Client: The target is bacterial carboxy-S-adenosyl-L-methionine synthase: MKKDTLFATRKEPVPAFDFNESVASVFSDMLERSVPMYRESITRQAELALDFYRSKTLIYDLGCSHGNFGMLAGKRFGDRPFSMVGVDSSPPMIEKYKQRLEQESFRDNIVLVCDRVENLCLGNASVVVVNLTLQFLSLDRRDTLISDIYTALVPGGILLLTEKVLAWDSSIAAVHLDYYSRFKRENGYSELEISQKREALENVLVPETLEVHQQRLARAGFDRMDVWLKWFNFASMIAVKPERPGK

The starting nanobody is: QVQLVESGGGLVQAGGSLRLSCAASRRLSSFFAVAWFRQAPGKEREFVAKIIWLIGDTTYGDSVKGRFTISRDKGKNTVYLQMDSLKPEDTAVYYCAAIKAVRKNNGPSDYDYWGQGTQVTVSS

Structure prediction before any mutation:
Amino acid sequence: MKKDTLFATRKEPVPAFDFNESVASVFSDMLERSVPMYRESITRQAELALDFYRSKTLIYDLGCSHGNFGMLAGKRFGDRPFSMVGVDSSPPMIEKYKQRLEQESFRDNIVLVCDRVENLCLGNASVVVVNLTLQFLSLDRRDTLISDIYTALVPGGILLLTEKVLAWDSSIAAVHLDYYSRFKRENGYSELEISQKREALENVLVPETLEVHQQRLARAGFDRMDVWLKWFNFASMIAVKPERPGK
Amino acid sequence: QVQLVESGGGLVQAGGSLRLSCAASRRLSSFFAVAWFRQAPGKEREFVAKIIWLIGDTTYGDSVKGRFTISRDKGKNTVYLQMDSLKPEDTAVYYCAAIKAVRKNNGPSDYDYWGQGTQVTVSS
Repeated sequence: MKKDTLFATRKEPVPAFDFNESVASVFSDMLERSVPMYRESITRQAELALDFYRSKTLIYDLGCSHGNFGMLAGKRFGDRPFSMVGVDSSPPMIEKYKQRLEQESFRDNIVLVCDRVENLCLGNASVVVVNLTLQFLSLDRRDTLISDIYTALVPGGILLLTEKVLAWDSSIAAVHLDYYSRFKRENGYSELEISQKREALENVLVPETLEVHQQRLARAGFDRMDVWLKWFNFASMIAVKPERPGK
Repeated sequence: QVQLVESGGGLVQAGGSLRLSCAASRRLSSFFAVAWFRQAPGKEREFVAKIIWLIGDTTYGDSVKGRFTISRDKGKNTVYLQMDSLKPEDTAVYYCAAIKAVRKNNGPSDYDYWGQGTQVTVSS
């Protein structure tokens, strides 16, 4: 795993964060050292996908990057049939995902699409995964995407959503950011790396409160939702589409 | 580059059958769907049938429903169109097409890859 040192040297100015070739080359290390409880979160998501997956439906991994969820889920399915569509707008991420799939028995179970998620017509899904992706969409497009996901899900299907979140109270939000900086230092990032990456993300990653996410899910029609993993400013959520009435 | 190659066309009597094949230069599992279209002289390209490669779900145009069957053979990396109870109005060039994802402005112009076509002629 190539170590992330992208922000180790002083940059003037700090460029906006971009999911380019340089990021793709170190992305596994970046996630493990920058996303608290990352391995736990995607491991449980793979198990939830297995439990809720319905035969002859799709799993969508929207914002799939280089494929950490899909690789883990594919191994968990083993010989069981499944079908997945991975979507990401970054060509280098998709290329790396293709390379990772070449050695896997489940390579033919996963179709990779290099496009923006909002350009796709989604349908016939029992599981949709959105990991650390909604936060990069403009606010007005987030409602549309969640509504499209709801429509694409079969009755009883699930959305698995992981996001960086804001605390409602500004003083608690400051505590969250302080503990997040401590987490990155504990994982070997320098103060320069932490401050430069924060600056690079400032106008690209726009987090929302957990309450806003829950309201968006309810407006789309999800009637059961839960936060099953929370670490200060990160949350992993499940939302369930209602079963058909009279069934 | 992806190449789609149709085969199995030809001349057949009304009421007869033909089976078209579509082979690809790379794995068809890399596409979301494979479809057949047809074009008769002086007409626009008409949707015939579609199969979603991953799940096997099929969709048919109204004029062929009940007479044509689209199928896939994963082992041979091939899509088939079985055409039964052929009519003179089925005479057309038949095209294989493939798409990586259904987009919001989806139509024949939205398919990413096309074959060169194979002629089917149904005599009365």

Consultant: Every structure and binding outcome here comes from computational prediction, and none from laboratory measurement.

Client: Numbering each chain sequentially, what do Ile52Val, Leu54Val and Ile55Val in the binder's CDR2 do?

Consultant: They are predicted to diminish binding sharply. In the parent sequence, Leu54 rests against target Leu58, Ser83, Asn109 and Val111, while Ile55 meets target Lys56 and Leu58. Ile52 has no regular partner. The mutant cannot be placed reliably, perhaps because valine is too short to fill in for Leu54, though no mutation is isolated.

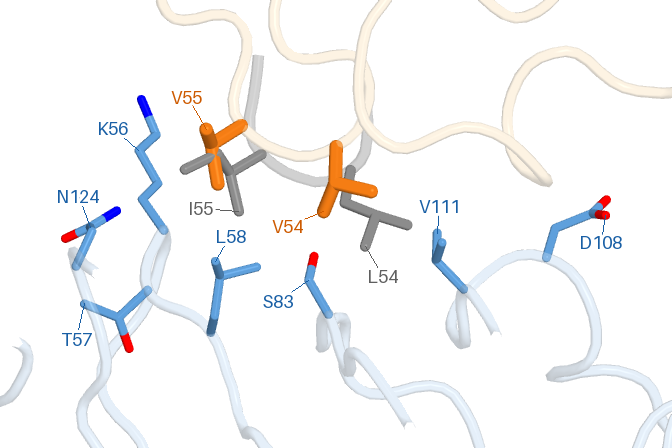
Leu54Val and Ile55Val, with old side chains gray and new ones orange, beside target Lys56, Leu58, Ser83 and Val111 in blue. Only one of the repeated predictions is pictured each time, with dashes for its possible hydrogen bonds; the text goes by what most predictions agree on, which may be fewer bonds.

Client: What about Phe32Trp, Leu54Ser, Ile55Leu and Asp57Tyr?

Consultant: This set is predicted to diminish binding greatly, leaving no dependable binding mode. Phe32 in CDR1 normally lies against target Leu58 and Val85, and Asp57 grazes target Lys56 and Asn124. Small, polar serine would give up Leu54's hydrophobic packing, and tryptophan may crowd the same patch.

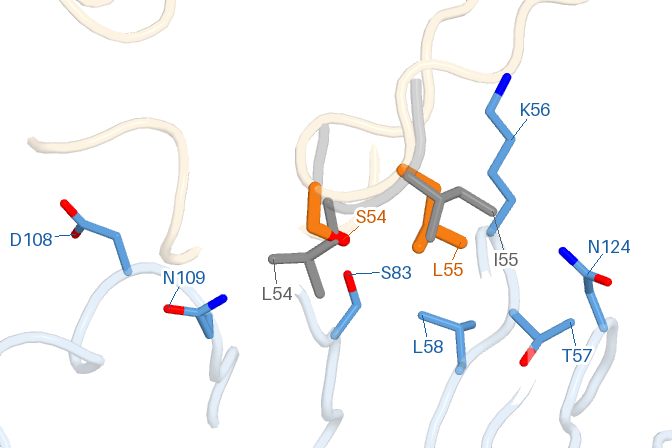
Leu54Ser and Ile55Leu, overlaid on the parent's pose, near target Lys56, Leu58 and Ser83.

Client: How does the mutant with Arg27Gly, Phe31Gly, Phe32Leu and Ile55Val fare?

Consultant: Predicted binding is much diminished. Glycine cannot supply Arg27's salt bridge to target Asp108 or Phe31's light touch on target Val111, and the packing side chains at 32 and 55 both shrink. Added glycines might also loosen CDR1, but the complex is too uncertain to separate these causes.

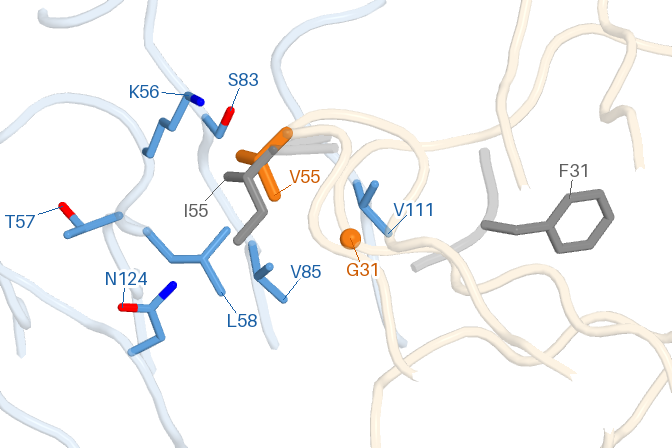
Ile55Val and Phe31Gly, overlaid on the parent's pose, near target Lys56, Leu58 and Val111.

Client: And Ser29Arg, Leu54Ile, Asp57Gly and Lys100Gly?

Consultant: Together they are predicted to diminish binding severely, with no clear placement on the target. Ser29 fits against target Asp108 and hydrogen bonds to it. Arginine has a complementary charge but may be too long there, while isoleucine branches closer to the backbone than Leu54 and may pack differently. Either glycine could also contribute.

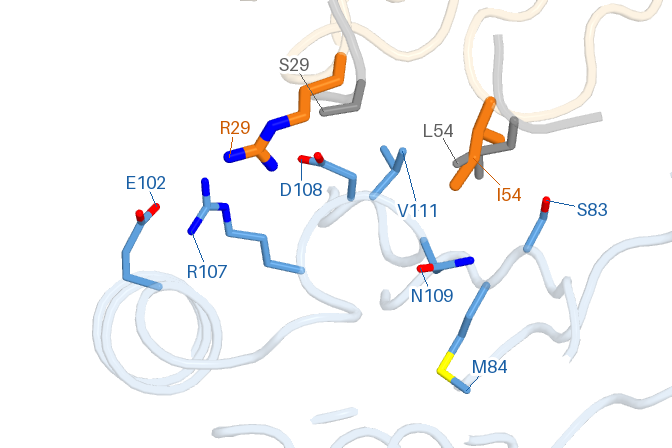
Leu54Ile and Ser29Arg with target Ser83, Asp108, Asn109 and Val111.

Client: What does Ser29Phe do alone?

Consultant: It is predicted to diminish binding steeply. Phenylalanine removes the hydroxyl suited to target Asp108 and puts a bulky nonpolar ring beside that charge, and no convincing complex remains. This suggests that position 29 needs a small polar side chain.

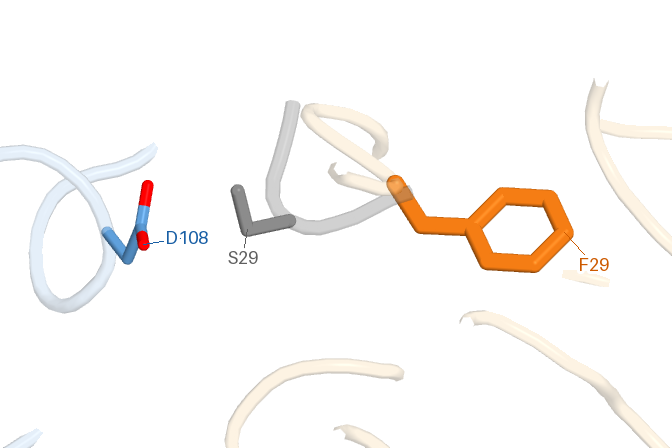
Ser29Phe beside target Asp108.

Client: What happens with Ser29His, Ile55Val and Arg103Phe?

Consultant: Binding is predicted to diminish heavily. Histidine is another large replacement for Ser29, and phenylalanine cannot make the salt bridge from Arg103 in CDR3 to target Asp115. Disturbing the partners of these acidic residues could explain why the binder's position becomes uncertain.

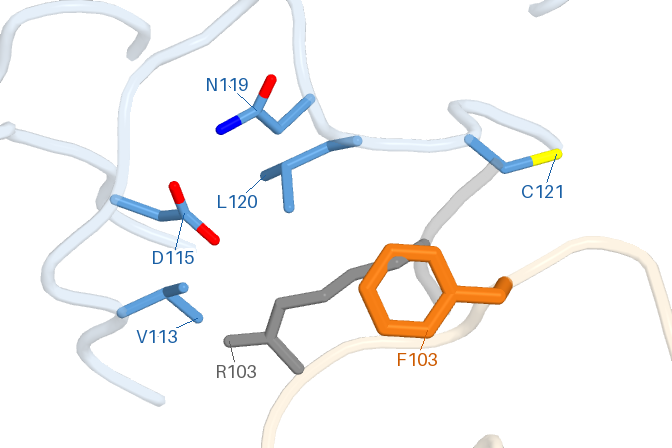
Arg103Phe, overlaid on the parent's pose, near target Val113, Asp115 and Leu120.

Client: How about Arg27Gln, Ser30Leu and Lys104Arg?

Consultant: These are predicted to diminish binding drastically, with no trustworthy arrangement. Glutamine lacks the charge for Arg27's salt bridge, whereas Ser30 only brushes target Val111. Lys104 pairs with target Asp148, lies against target Leu120 and hydrogen bonds to the target backbone at Glu118 and Asn119. Arginine keeps its charge, but the broader tip may not fit.

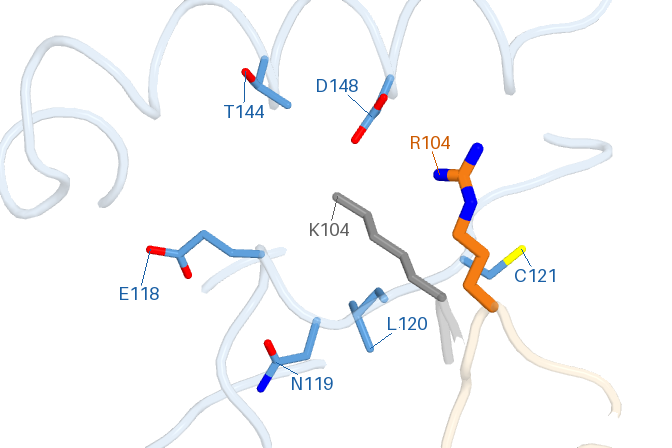
Lys104Arg among target Glu118, Asn119, Leu120 and Asp148.

Client: What is the effect of Ala101Gly in CDR3?

Consultant: It is predicted to boost binding, and this mutant becomes the parent sequence. Alanine sits against target Val113, which glycine hardly reaches. Phe32 also loses its packing with target Leu58, Val102 its packing with target Cys121, and Lys104 its bond to target Glu118, while Arg26 approaches the similarly charged target Lys98. The contacts do not explain the gain. Possibly glycine lets the loop adopt a more comfortable backbone shape.

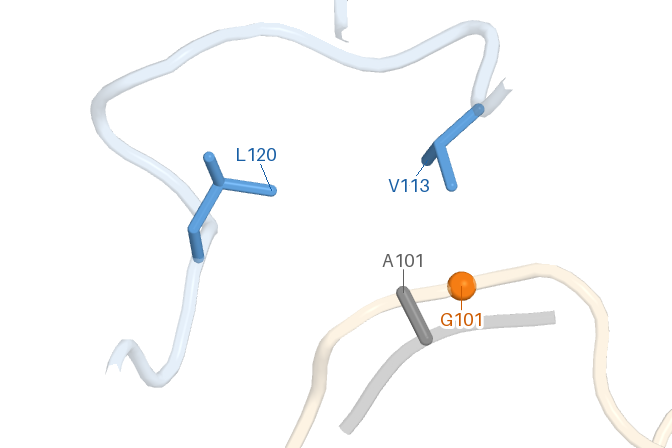
Ala101Gly near target Val113 and Leu120.

Client: What does Ile55Gln do on that background?

Consultant: The mutation is predicted to diminish binding greatly. Ile55 now lies along target Lys56, Thr57 and Leu58, whereas the mutant has no well-defined pose. A polar amide is probably a poor match for the leucine and the hydrocarbon stem of the lysine.

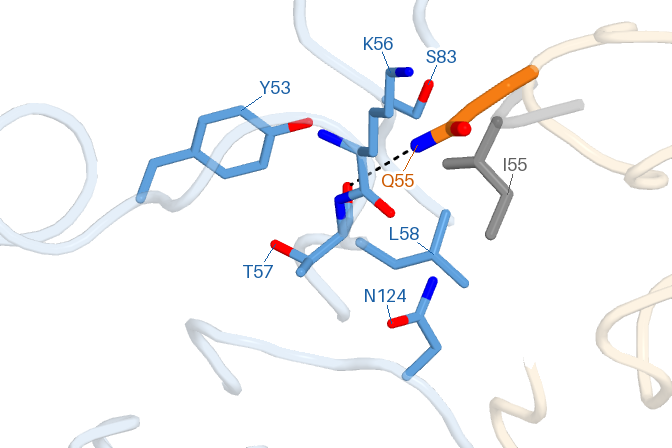
Ile55Gln beside target Lys56, Thr57 and Leu58.

Client: And Ser30Asp, Val102Ile, Asn105Thr and Gly107Ala?

Consultant: Predicted binding gets a boost, so all four enter the parent sequence. Ile102 keeps valine's main-chain hydrogen bond with target Cys121 and adds packing against target Val113, Leu120 and Cys121. Lys104 also settles against that cysteine. Position 30 still only skims target Val111, and 105 and 107 have no lasting contact before or after. Isoleucine's extra carbon filling a hydrophobic patch is a plausible cause, although it is not tried alone.

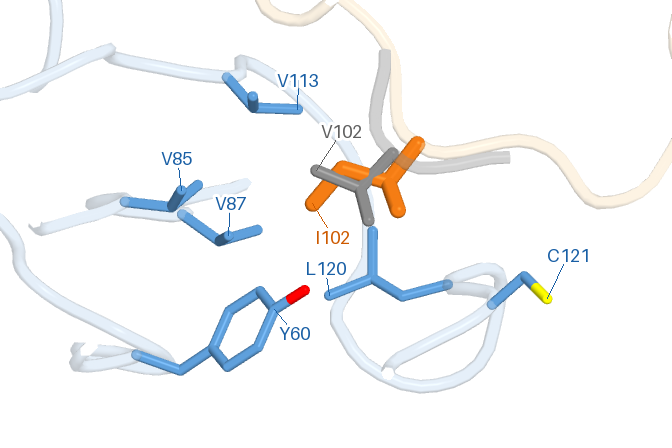
Val102Ile with target Val113, Leu120 and Cys121.

Client: What about reversing a charge with Lys100Glu?

Consultant: That is predicted to diminish binding, so lysine stays. Lys100 sits near target Lys98, and an acid might seem likely to turn repulsion into attraction. Yet Glu100 forms no salt bridge and merely grazes target Leu112 and Val113. These contacts leave the loss unexplained.

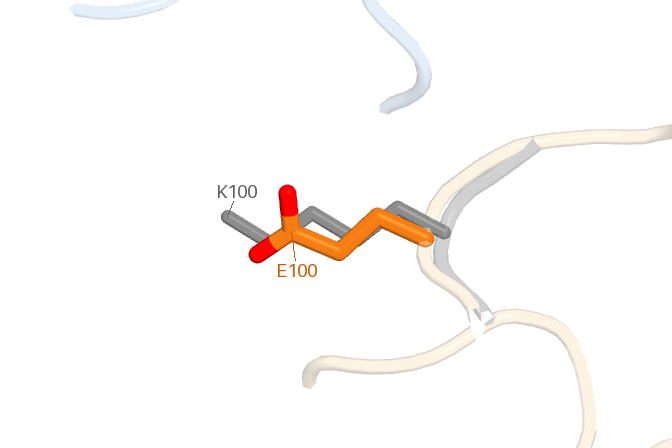
Lys100Glu, with no target residue close enough to be drawn.

Client: How do Ala33Ser, Gly101Ala and Asn106Val fare?

Consultant: They are predicted to diminish binding. Positions 33 and 106 have no stable target partner in either form, and the restored alanine only brushes target Val113 and Asp115. The result agrees with a preference for glycine at 101, though the other mutations may matter too.

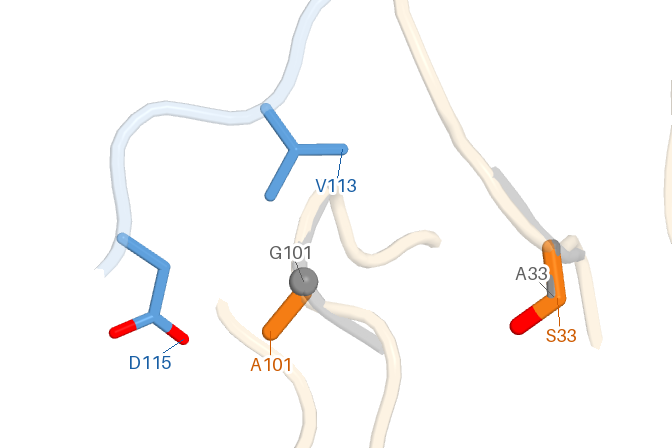
Gly101Ala and Ala33Ser with target Val113 and Asp115.

Client: What comes of Arg27Gln, Phe31Tyr and Phe32Leu?

Consultant: This mutant is predicted to have greatly diminished binding, and its docking is unresolved. Arg27 leans on target Arg107 despite their shared charge and forms a salt bridge with target Asp108, which glutamine cannot do. Leucine may also cover target Val85 less well than Phe32 does. Phe31 makes little contact, so tyrosine's part is unclear.

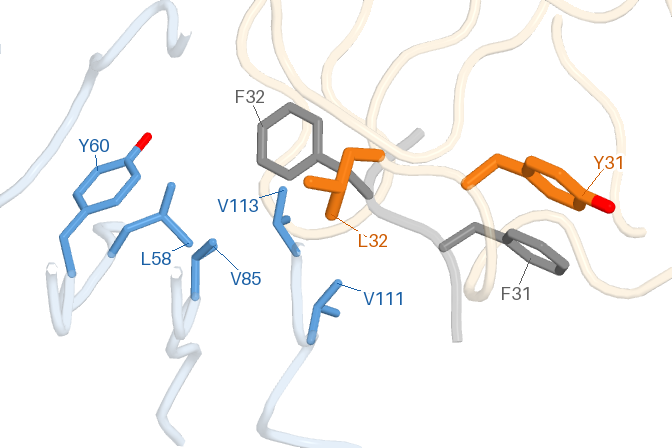
Phe32Leu and Phe31Tyr near target Leu58, Val85 and Val111.

Client: And Ile52Val, Ile55Val and Tyr111Phe?

Consultant: The combination is predicted to boost binding and becomes the parent sequence. Val55 keeps isoleucine's packing along target Lys56, Thr57 and Leu58, dropping a contact that Ile55 has by now with target Asn124. Binder positions 52 and 111 have no persistent contact either way, so the interface offers no clear reason for the gain. Both valines also appear in the first mutant, which points to Leu54Val as the likely problem there, although the background differs.

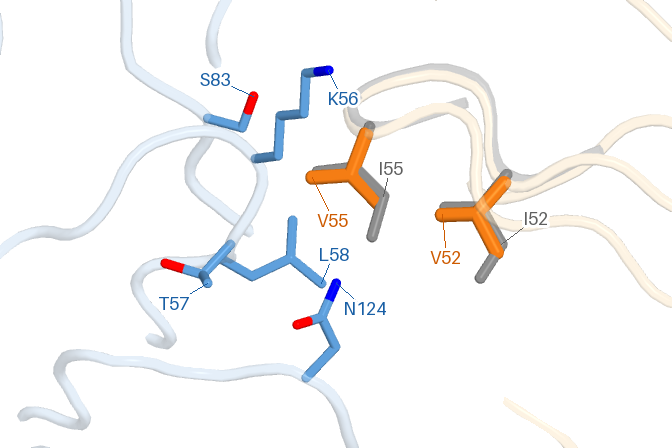
Ile55Val and Ile52Val with target Lys56, Thr57, Leu58 and Asn124.

Client: What do Arg26Pro, Phe31Leu and Asp57Leu do?

Consultant: They are predicted to diminish binding sharply, and no reliable complex emerges. Asp57 now hydrogen bonds to target Asn124, which a leucine side chain cannot do. Arg26 has no consistent partner and Phe31 only skims target Val111, but replacing them, especially with a rigid proline, could reshape CDR1.

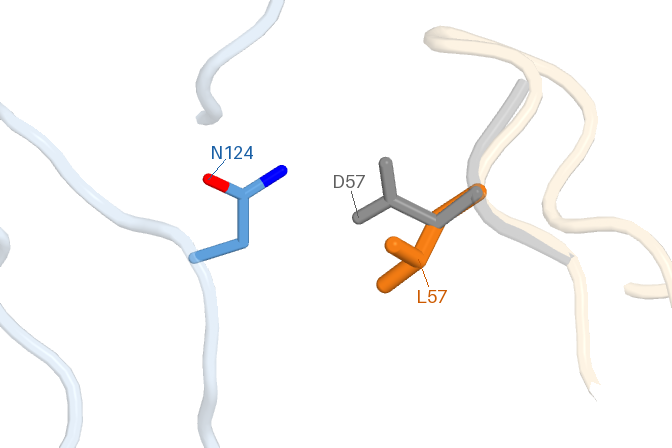
Asp57Leu, overlaid on the parent's pose, beside target Asn124.

Client: How about Phe31Leu, Leu54Ile, Val55Ile and Asp57Glu?

Consultant: Binding is predicted to diminish severely, with the pose left in doubt. Each mutation preserves chemical class, but isoleucine alters the shape that Leu54 presents to target Leu58, Ser83, Asn109 and Val111, and glutamate may overshoot target Asn124. Phe31Leu could contribute too. Isoleucine at 55 is tolerated in earlier parents, making it a weaker suspect.

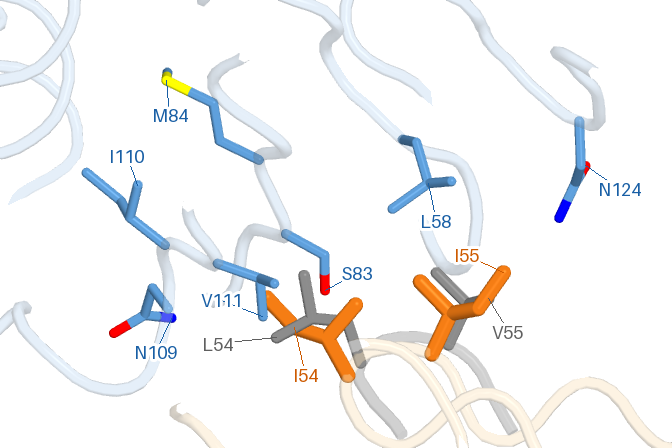
Leu54Ile and Val55Ile among target Leu58, Ser83, Asn109 and Val111.

Client: Which design comes out best overall?

Consultant: The one carrying Ser30Asp, Ile52Val, Ile55Val, Ala101Gly, Val102Ile, Asn105Thr, Gly107Ala and Tyr111Phe. Together these are predicted to boost binding greatly over the start, with a confidently modelled interface. Its sequence is: QVQLVESGGGLVQAGGSLRLSCAASRRLSDFFAVAWFRQAPGKEREFVAKIVWLVGDTTYGDSVKGRFTISRDKGKNTVYLQMDSLKPEDTAVYYCAAIKGIRKTNAPSDFDYWGQGTQVTVSS

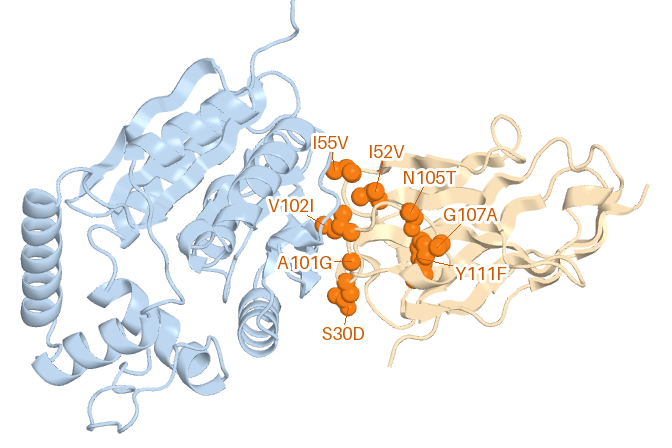
The whole final complex, with the target pale blue, the binder pale orange and side chains that differ from the start as orange spheres.

Client: So what does this target want from a binder?

Consultant: The predictions favor closely fitted hydrophobic side chains on the target's strands and neighboring loops. Leu54 covers target Leu58 and Val111 and makes a backbone hydrogen bond to target Ser83. Phe32 meets target Val85, Val55 follows target Lys56 through Leu58, and Ile102 covers target Val113, Leu120 and Cys121, with Lys104 against that cysteine and glycine preceding it at 101.

Around these they favor polar partners: a small Ser29 and a positive Arg27 for target Asp108, Arg103 for target Asp115, and Asp57 for target Asn124.

Single mutations argue against a bulky ring at 29, polar glutamine at 55 and glutamate at 100. Replacing Arg27, Phe31, Phe32, Leu54 or Asp57 also looks risky, even with similar residues, though that evidence comes only from combined mutations.